Target, a STAS/SEC14 domain-containing protein from Rhodoferax: MAYTINWERNGAYICYQDRVTFAEFMGAVLEIHADINYITTKYVIHDMLAASELDFSGLDMTAMVAHELGARFTNPGVRPAVVSSDPNMEASTRAFSDLTRLEVGFFSTVAQARAWVTAAPAQ

Starting antibody Fv: VH: EVQLVESGGGLVQPGGSLRLSCAASGFTLGEYVIHWVRQAPGKGLEWVASIFSLTDRTSYADSVKGRFTISADTSKNTAYLQMNSLRAEDTAVYYCARLQIGWDGSVFFMVIDYWGQGTLVTVSS VL: DIQMTQSPSSLSASVGDRVTITCRASQSNIGNFLAWYQQKPGKAPKLLIYSVSNLQSGVPSRFSGSRSGTDFTLTISSLQPEDFATYYCQQTGSSFGATFGQGTKVELK

In silico complex, binder last:
């Protein structure tokens, strides 16, 4: 299984592992956005530390942006965070944040991400 | 199949205005970031402005801020560059270009995959 | 702001020569966001290489790209007559901007 969704009291924590395709990543995102818990969700943490390979050859960035903007209409307060040790993933996260105008947190540890998503939002 | 066609270039006096058009075919323009890139005679490429209609986001080079406005009409599949307060140094061929976003096996990549043929703007008395 | 410094500004070479063009980024945090373009006189630029080293479809295998730190290199292993052109690198790390190198003109002889 490429990912596991763990619902928490105030958010979602997704653990990605092994090989993850774009279809599987989008599947996880859509599953979260369609869940009744999403209405009250404060954060989503994408933990990619155990993902040995990301295969996004099927990438549809326009669809990904559109789905994220639609989800923001339903719940505008969600804080997304990405956890990875890969500098290329950091650069990719910044590009996505630029495209969407969304603040997306990027961290090298889950503990850092949890501290950020539970802190009071910056202005 | 994918094409970008610029139009609206010409001769204009300093301080004048001109509006460039970039007509897209073979793809939905609003789904991509569109760049305007210019090239002065005998010089290199200079990015001018960008628009992403899906997020209603625009950006400008410092050299044109306050004078140029990028916009799009997605119903006409066309991007525009309104150029005001033109100066001699704005003389260039203006290209419109499509940003492609993809995956290289480890990270998103961004690259201009299609360019128009360009339209010449000459700012001269 | 990230600056791209391209060198040399021009070079003369013969058919069959190995040609190397270098582009240096002012910062190391640009990931693989670098592309190379070829432009012939009176024409729009054409994409050659994306993500440092990946050849665009239809580009001959004599073109290659590589990276060492902040230095990015375009190599033409055996120059052909159709390769006399101007080459540009581009930093692609921002969706809403583009930073080009100054260009390298490759001339016969």
């Amino acid at each position: 299984m490429a990912y596991t969704i763990n619902w928490e009291r105030n958010g979602a924590y997704i653990c990605y592992q092994d090989r993850v395709t774009f279809a599987e990543f989008m599947g996880a995102v859509l599953e979260i956005h369609a869940d009744i818990n999403y209405i009250t969700t404060k954060y989503v943490i994408h933990d990619m530390l155990a993902a040995s390979e990301l295969d996004f050859s099927g990438l549809d960035m326009t669809a990904m942006v559109a789905h994220e903007l639609g989800a923001r209409f339903t719940n505008p307060g969600v804080r997304p965070a990405v956890v990875s040790s890969d500098p290329n993933m950091e650069a990719s996260t910044r590009a996505f944040s630029d495209l969407t105008r969304l603040e997306v947190g990027f961290f090298s540890t889950v503990a850092q991400a949890r501290a950020w998503v539970t802190a009071a939002p910056a202005q | 199949e994918v094409q970008l066609v610029e139009s609206g270039g010409g001769l204009v006096q300093p301080g004048g205005s001109l509006r460039l058009s970039c007509a897209a075919s073979g793809f939905t323009l609003g789904e991509y970031v569109i760049h305007w890139v210019r090239q002065a005679p005998g010089k290199g490429l200079e990015w001018v402005a960008s628009i992403f209609s899906l997020t209603d986001r625009t950006s400008y080079a410092d050299s044109v801020k306050g004078r140029f406005t990028i916009s799009a009409d997605t119903s006409k599949n066309t991007a525009y560059l309104q150029m005001n307060s033109l100066r001699a140094e704005d003389t260039a061929v203006y290209y419109c270009a499509r940003l492609q976003i993809g995956w290289d096996g480890s990270v998103f990549f961004m690259v201009i995959d299609y360019w128009g043929q360009g339209t010449l703007v000459t700012v001269s008395s | 702001d990230i600056q791209m410094t391209q060198s040399p500004s021009s070079l003369s070479a013969s058919v069959g020569d190995r040609v190397t063009i270098t582009c240096r980024a002012s910062q190391s945090n640009i990931g693989n966001f670098l592309a190379w373009y070829q432009q012939k006189p009176g024409k729009a630029p054409k994409l050659l290489i994306y993500s440092v080293s990946n050849l665009q479809s239809g580009v001959p295998s004599r073109f290659s790209g590589s990276r060492s730190g902040t230095d990015f290199t375009l190599t033409i292993s055996s120059l052909q007559p159709e390769d006399f052109a101007t080459y540009y690198c581009q930093q692609t790390g921002s969706s809403f901007g583009a930073t080009f190198g100054q260009g390298t003109k490759v001339e016969l002889k």

The site comprised helical surfaces around target residues Met61 to Leu69 and Asn88 to Thr100, bordered by Arg101 and by the strand and loop from Leu54 to Leu59. The structures were computed, not measured, and every effect on binding should be read as a prediction drawn from them. Antibody residues carry the prefix H: (heavy) or L: (light) and are numbered sequentially along each chain; target residues have no prefix.

## Step 1: H:Arg57

The mutation H:p.Arg57Ile replaced a CDR-H2 arginine that lay against the target's Arg101. The variant ranked higher than the starting design and became the running best. Isoleucine kept contact with Arg101 and also reached Thr100. The gain probably came from removing the repulsion between neighbouring positive charges while retaining a side chain that could pack there.

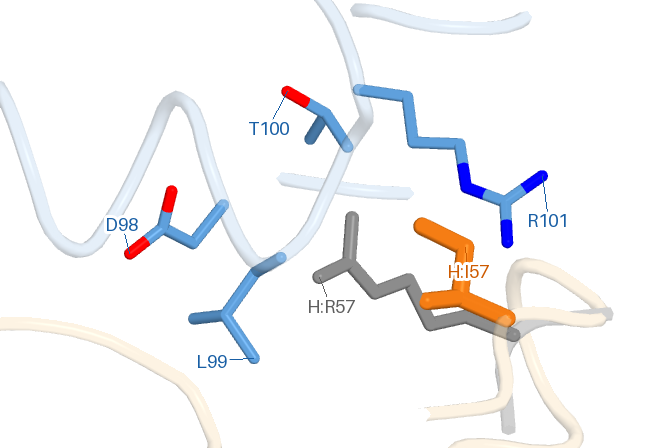
H:p.Arg57Ile beside Asp98, Leu99, Thr100 and Arg101, with the old side chain in gray, the new one in orange and target residues in blue. Here and below, any dashes link polar atoms that lie close in one sampled model; some don't hold up in repeat predictions, and the text doesn't count them.

## Step 2: L:Ala98

In CDR-L3, L:p.Ala98Phe enlarged a residue that had no lasting contact with the target. The mutation was predicted to boost binding greatly and was carried forward. The phenylalanine did not engage the target either, but contacts shifted in CDR-H3: H:Trp103 left Ser57 and gained Asn88 and Met89, and the H:Gly105 backbone formed a hydrogen bond to Ser57. The ring may have acted indirectly, through packing within the antibody that repositioned this loop.

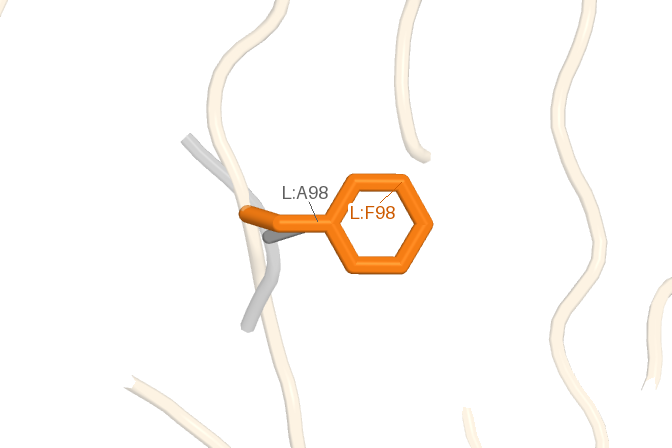
L:p.Ala98Phe, with no target residue near enough to be shown.

## Step 3: H:Ile57 and L:Phe33

This step combined H:p.Ile57Tyr, at a residue touching Leu99, Thr100 and Arg101, with L:p.Phe33Leu, at a CDR-L1 residue resting on Alanine 91 of the target. The rank was essentially unchanged, and the running best stood. Tyrosine lay against Asp98 and Leu99, while leucine preserved the Ala91 contact. Nearby, H:Val33 gained Leu99 but L:Phe96 lost Asp98 and Leu99, so gains and losses may have cancelled.

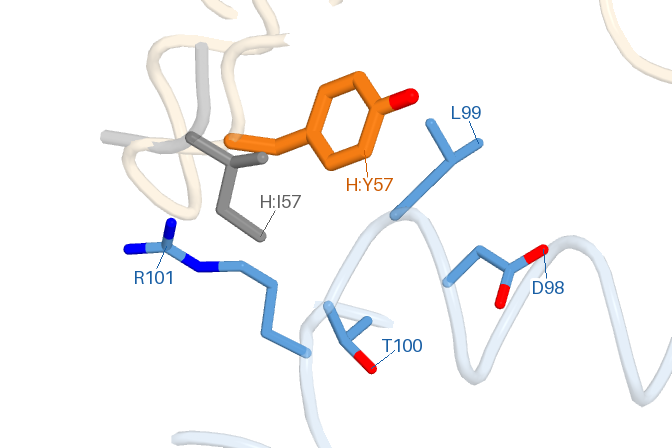
H:p.Ile57Tyr with target residues Asp98, Leu99, Thr100 and Arg101.

## Step 4: L:Phe96

The CDR-L3 ring altered by L:p.Phe96His had packed against Asp98 and Leu99. By the model, the variant was far less likely to bind, and it was discarded. Histidine made no persistent target contact, and H:Thr55 and H:Ile57 also lost their packing against Leu99. A smaller, more polar ring was probably a poor cover for this leucine.

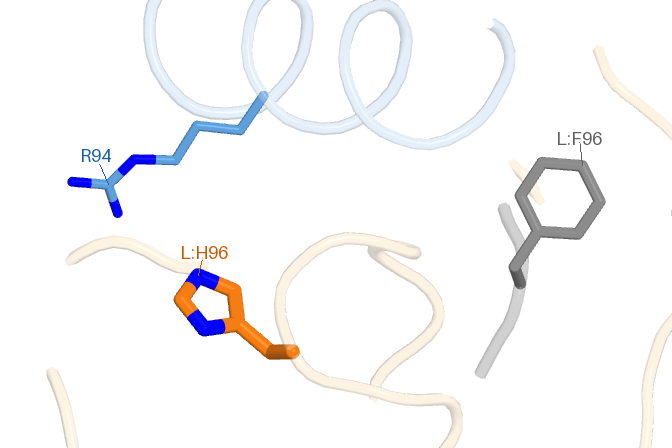
L:p.Phe96His near target Arg94, with the old binder superimposed on the new pose.

## Step 5: H:Gly105

H:p.Gly105Val added a branched side chain to a CDR-H3 residue whose backbone was hydrogen-bonded to Ser57 and to the Phe56 backbone. Predicted binding stayed about the same, so glycine was retained. Valine kept the Ser57 bond but lost the one to Phe56, while H:Phe108 gained contact with Ala95. The Phe56 bond was apparently either dispensable or compensated.

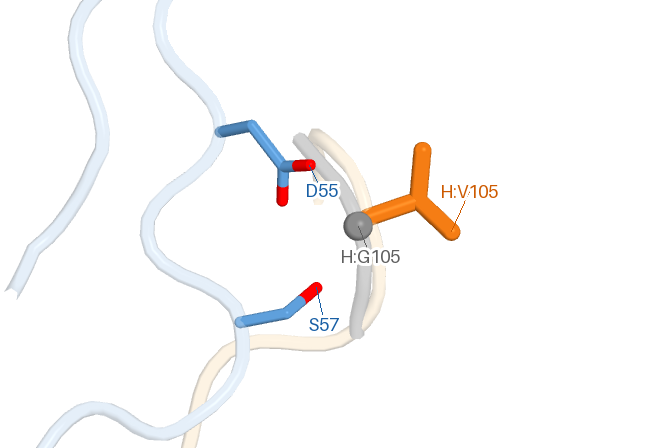
H:p.Gly105Val beside target Asp55 and Ser57.

## Step 6: H:Glu31 and H:Thr55

H:p.Glu31Leu and H:p.Thr55Leu were introduced together. In CDR-H1, H:Glu31 had touched Thr62 and bonded to it through its own backbone; in CDR-H2, H:Thr55 had contacted Leu69 and Leu99 and hydrogen-bonded to the Leu99 backbone. The pair ranked lower and was dropped.

H:Leu31 still touched Thr62, and H:Leu55 met Val65, Leu69 and Thr100, but neither retained its predecessor's hydrogen bond. Nonpolar contact seemingly failed to replace the polar interactions, although the cost could not be assigned to either mutation.

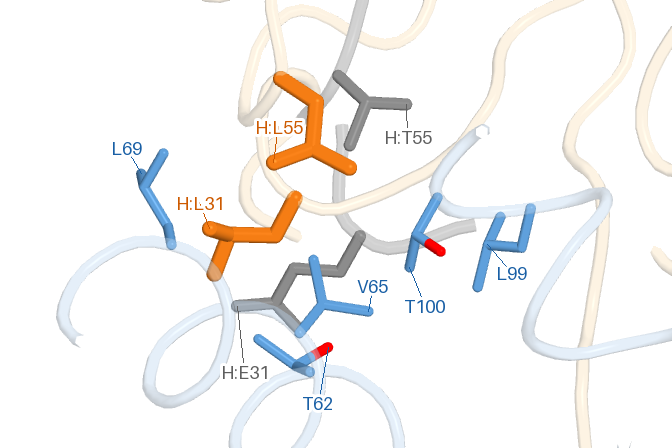
H:p.Thr55Leu and H:p.Glu31Leu with target Thr62, Val65, Leu69, Leu99 and Thr100.

## Step 7: H:Val33 and H:Ile101

H:p.Val33Leu lengthened a CDR-H1 residue that grazed Leu99, while H:p.Ile101Gly removed a CDR-H3 side chain seated on Met61. Together they were predicted to diminish binding sharply, and neither was kept. H:Leu33 packed against Leu99, but H:Gly101 had no stable contact, and L:Phe96 lost its hold on Leu99. Uncovering Met61 and loosening CDR-H3 was a plausible cause, though disturbance from the larger leucine could not be excluded.

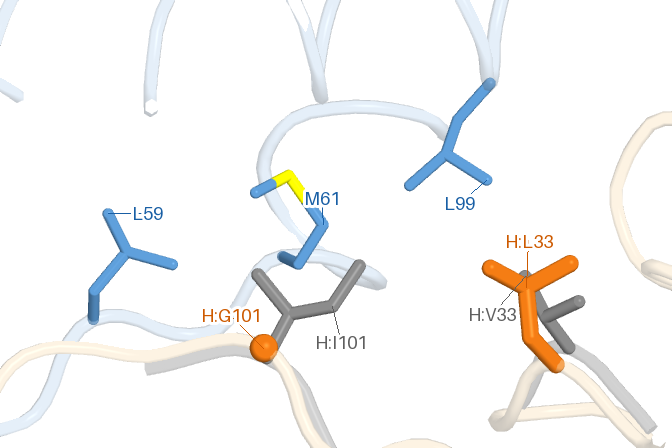
H:p.Ile101Gly and H:p.Val33Leu with target Leu59, Met61 and Leu99.

## Step 8: L:Ser95

The CDR-L3 serine replaced in L:p.Ser95Gly had only light contact with Ala95, Asp98 and Leu99. The variant ranked far lower, so serine stayed. Glycine made a backbone hydrogen bond to Asp98, while H:Ile57 lost Leu99 and H:Trp103 lost Leu59. The local contacts did not explain so large a drop; greater loop flexibility was one possibility.

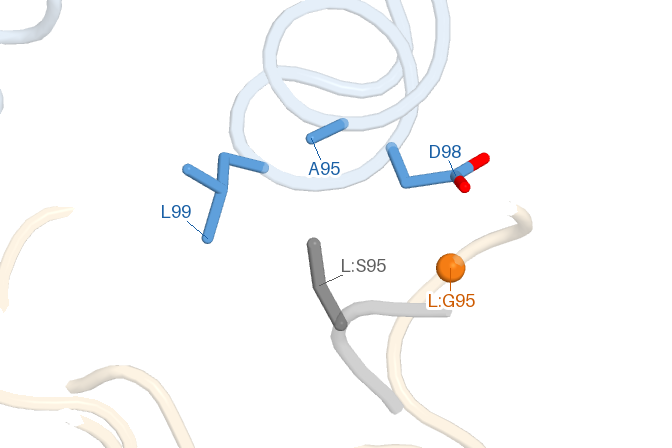
L:p.Ser95Gly beside target Ala95, Asp98 and Leu99.

## Step 9: H:Glu31

H:p.Glu31His exchanged the acidic side chain next to Thr62 for an imidazole ring. The design ranked level with the running best and was not adopted. Histidine reproduced both the packing and the backbone hydrogen bond with Thr62, suggesting that the negative charge contributed little.

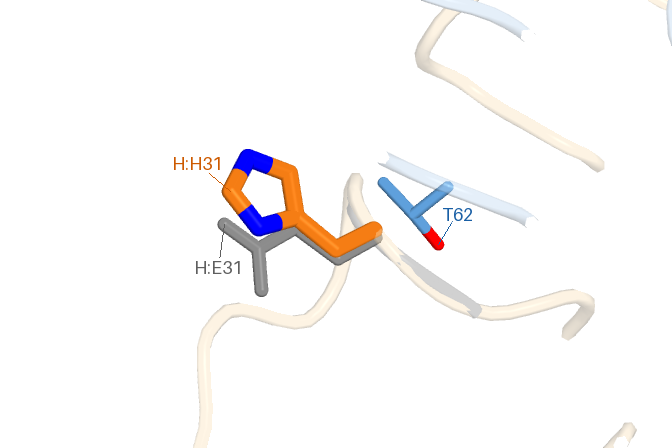
H:p.Glu31His next to target Thr62.

## Step 10: H:Glu31

At the same Thr62 contact, H:p.Glu31Asn substituted a shorter, neutral amide. The model found this variant about as likely to bind, and glutamate remained. Asparagine also preserved the packing and the hydrogen bond. Because that bond came from the antibody backbone, several polar side chains could presumably support it.

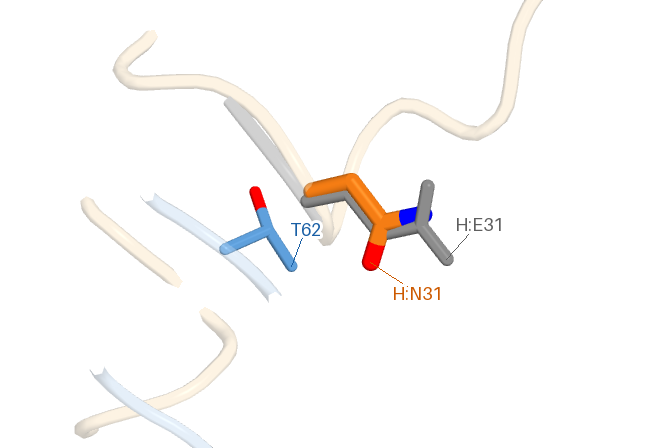
H:p.Glu31Asn next to target Thr62.

## Step 11: H:Phe52

H:p.Phe52Asn put a small polar residue in place of a CDR-H2 ring that contacted Val65 and Leu99. It was predicted to diminish binding greatly and was rejected. Asparagine hydrogen-bonded to the Leu99 backbone, and H:Thr58 and H:Ser59 formed bonds to Arg101, but H:Thr55 and H:Ile57 no longer packed against Leu99. The new hydrogen bonds apparently could not make up for the lost hydrophobic cover.

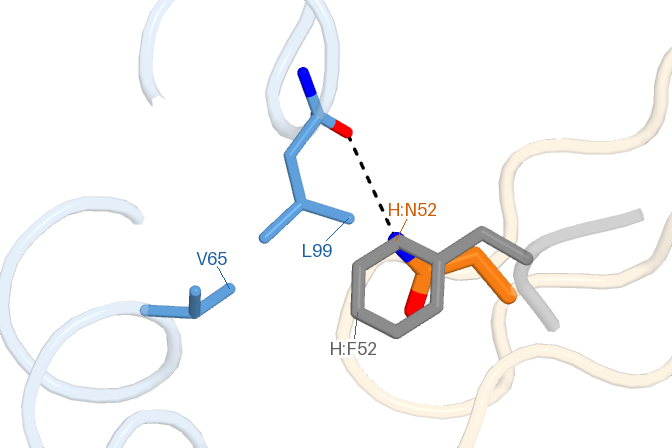
H:p.Phe52Asn with target Val65 and Leu99.

## Step 12: H:Met110 and L:Phe33

H:p.Met110Gln changed a CDR-H3 residue that brushed Ala95, and L:p.Phe33Glu changed the ring resting on Ala91. This combination ranked higher and became the running best. Glutamine remained in marginal contact with Ala95, whereas glutamate formed a salt bridge with Arg94; H:Trp103 also gained a hydrogen bond to Ser92. Charge pairing offered a likely explanation, but neither mutation was tested alone.

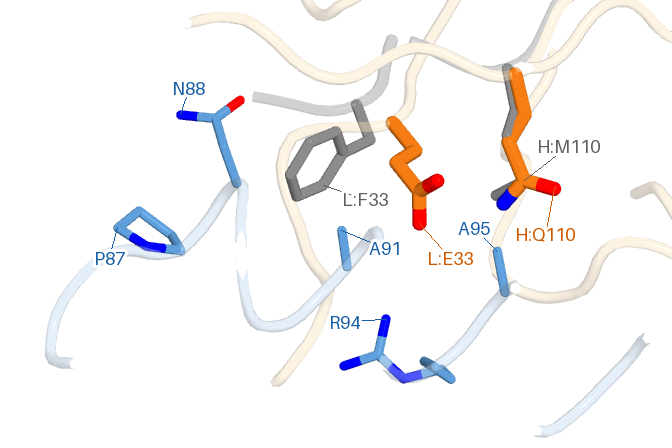
L:p.Phe33Glu and H:p.Met110Gln with target Pro87, Asn88, Ala91, Arg94 and Ala95.

## Step 13: H:Glu31 and H:Ile101

H:p.Glu31Leu, at the Thr62 contact, was paired with H:p.Ile101Arg, at the Met61 contact. The variant was far less likely to bind, by the model, and was set aside. No reliable binding geometry emerged, so its contacts could not be interpreted. A charge beside the nonpolar Met61 may have been unfavourable, but H:Leu31 had also appeared in the lower-ranked pair of step 6.

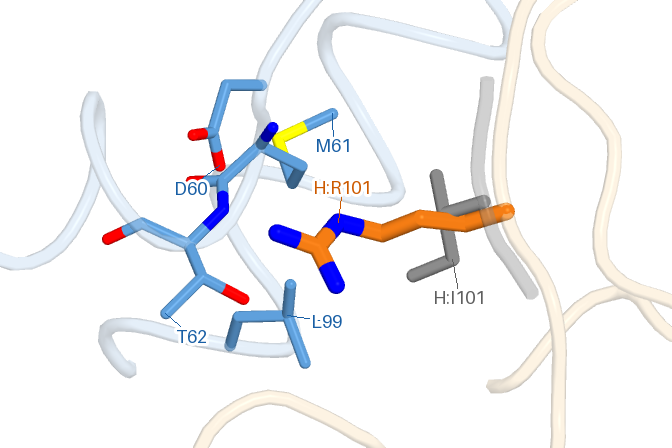
H:p.Ile101Arg near target Asp60, Met61, Thr62 and Leu99, with the variant superimposed on the earlier design's pose.

## Step 14: H:Phe108

In CDR-H3, H:p.Phe108Leu replaced a residue that lay along Asn88, Ala91, Ser92 and Ala95 and bonded to Asn88 through its backbone. The design ranked far lower, leaving the running best unchanged. Leucine kept the hydrogen bond but packed only against Ala91 and Ser92. The broad aromatic ring probably covered this helical face, with its mostly small side chains, more completely.

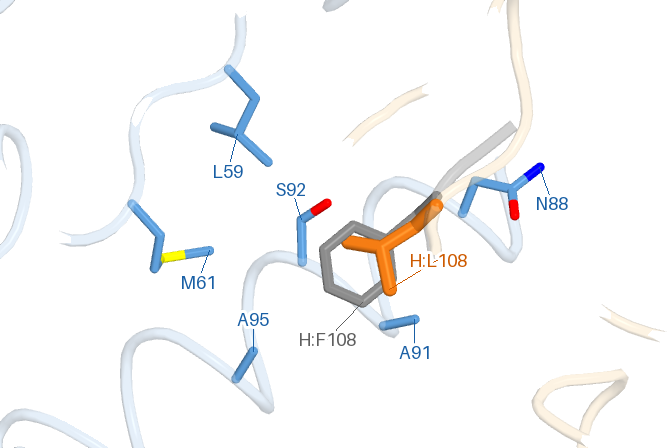
H:p.Phe108Leu with target Leu59, Met61, Asn88, Ala91, Ser92 and Ala95.

## Step 15: H:Gly105 and H:Ser106

H:p.Gly105Asp and H:p.Ser106Lys placed opposite charges side by side in CDR-H3, where the glycine backbone had bonded to Phe56 and Ser57 and the serine backbone to Asn88. Predicted binding was little changed, and the pair was not carried forward. The bonds to Ser57 and Asn88 survived, and lysine formed a salt bridge with Glu53. Loss of the Phe56 bond and of the bond between H:Trp103 and Ser92 may have offset that addition.

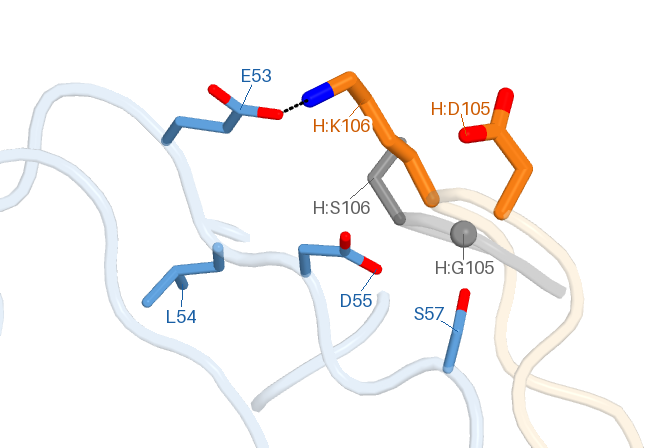
H:p.Gly105Asp and H:p.Ser106Lys with target Glu53, Leu54, Asp55 and Ser57.

## Final design and target preferences

The best design overall came from step 12: VH: EVQLVESGGGLVQPGGSLRLSCAASGFTLGEYVIHWVRQAPGKGLEWVASIFSLTDITSYADSVKGRFTISADTSKNTAYLQMNSLRAEDTAVYYCARLQIGWDGSVFFQVIDYWGQGTLVTVSS VL: DIQMTQSPSSLSASVGDRVTITCRASQSNIGNELAWYQQKPGKAPKLLIYSVSNLQSGVPSRFSGSRSGTDFTLTISSLQPEDFATYYCQQTGSSFGFTFGQGTKVELK

It carried H:p.Arg57Ile, H:p.Met110Gln, L:p.Phe33Glu and L:p.Ala98Phe, ranked far higher than the starting design, and had a confidently predicted interface.

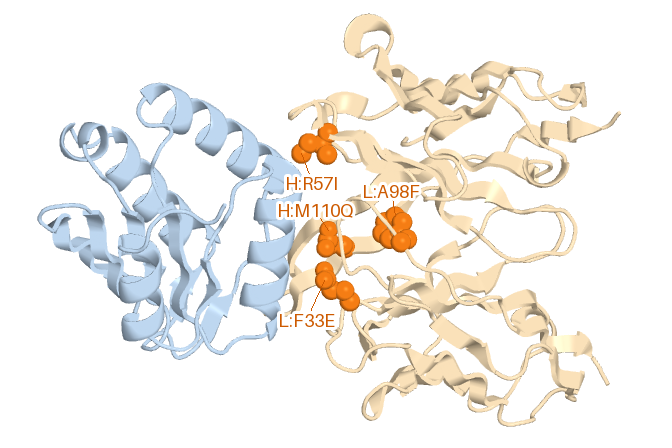
The final complex, with the target in pale blue, the binder in pale orange and side chains that differ from the start as orange spheres.

The predictions favoured aromatic cover of the target's helical surface: H:Phe52 and L:Phe96 around Leu99, and H:Phe108 along Asn88 to Ala95. Smaller or more polar replacements ranked far lower, even when hydrogen bonds were kept or added. A hydrophobic H:Ile101 on Met61 and a hydrogen-bonding H:Thr55 also appeared preferable, although both were changed only in pairs. H:Trp103 spanned Phe56, Leu59 and the helix around Met89, but was never varied.

At the edges, the predictions favoured an uncharged residue at H:57 beside Arg101 and, in combination with H:Gln110, an acidic one at L:33 facing Arg94. In CDR-L3 they preferred phenylalanine at L:98 and serine over glycine at L:95, possibly for loop shape. Polar substitutions were tolerated at H:31, as were the changes tried at H:105 and H:106, where contact ran mainly through the backbone. The changes to avoid, by the model, were shrinking the interface phenylalanines, placing a positive charge beside Arg101, and giving up hydrophobic cover of Leu99 or, probably, Met61.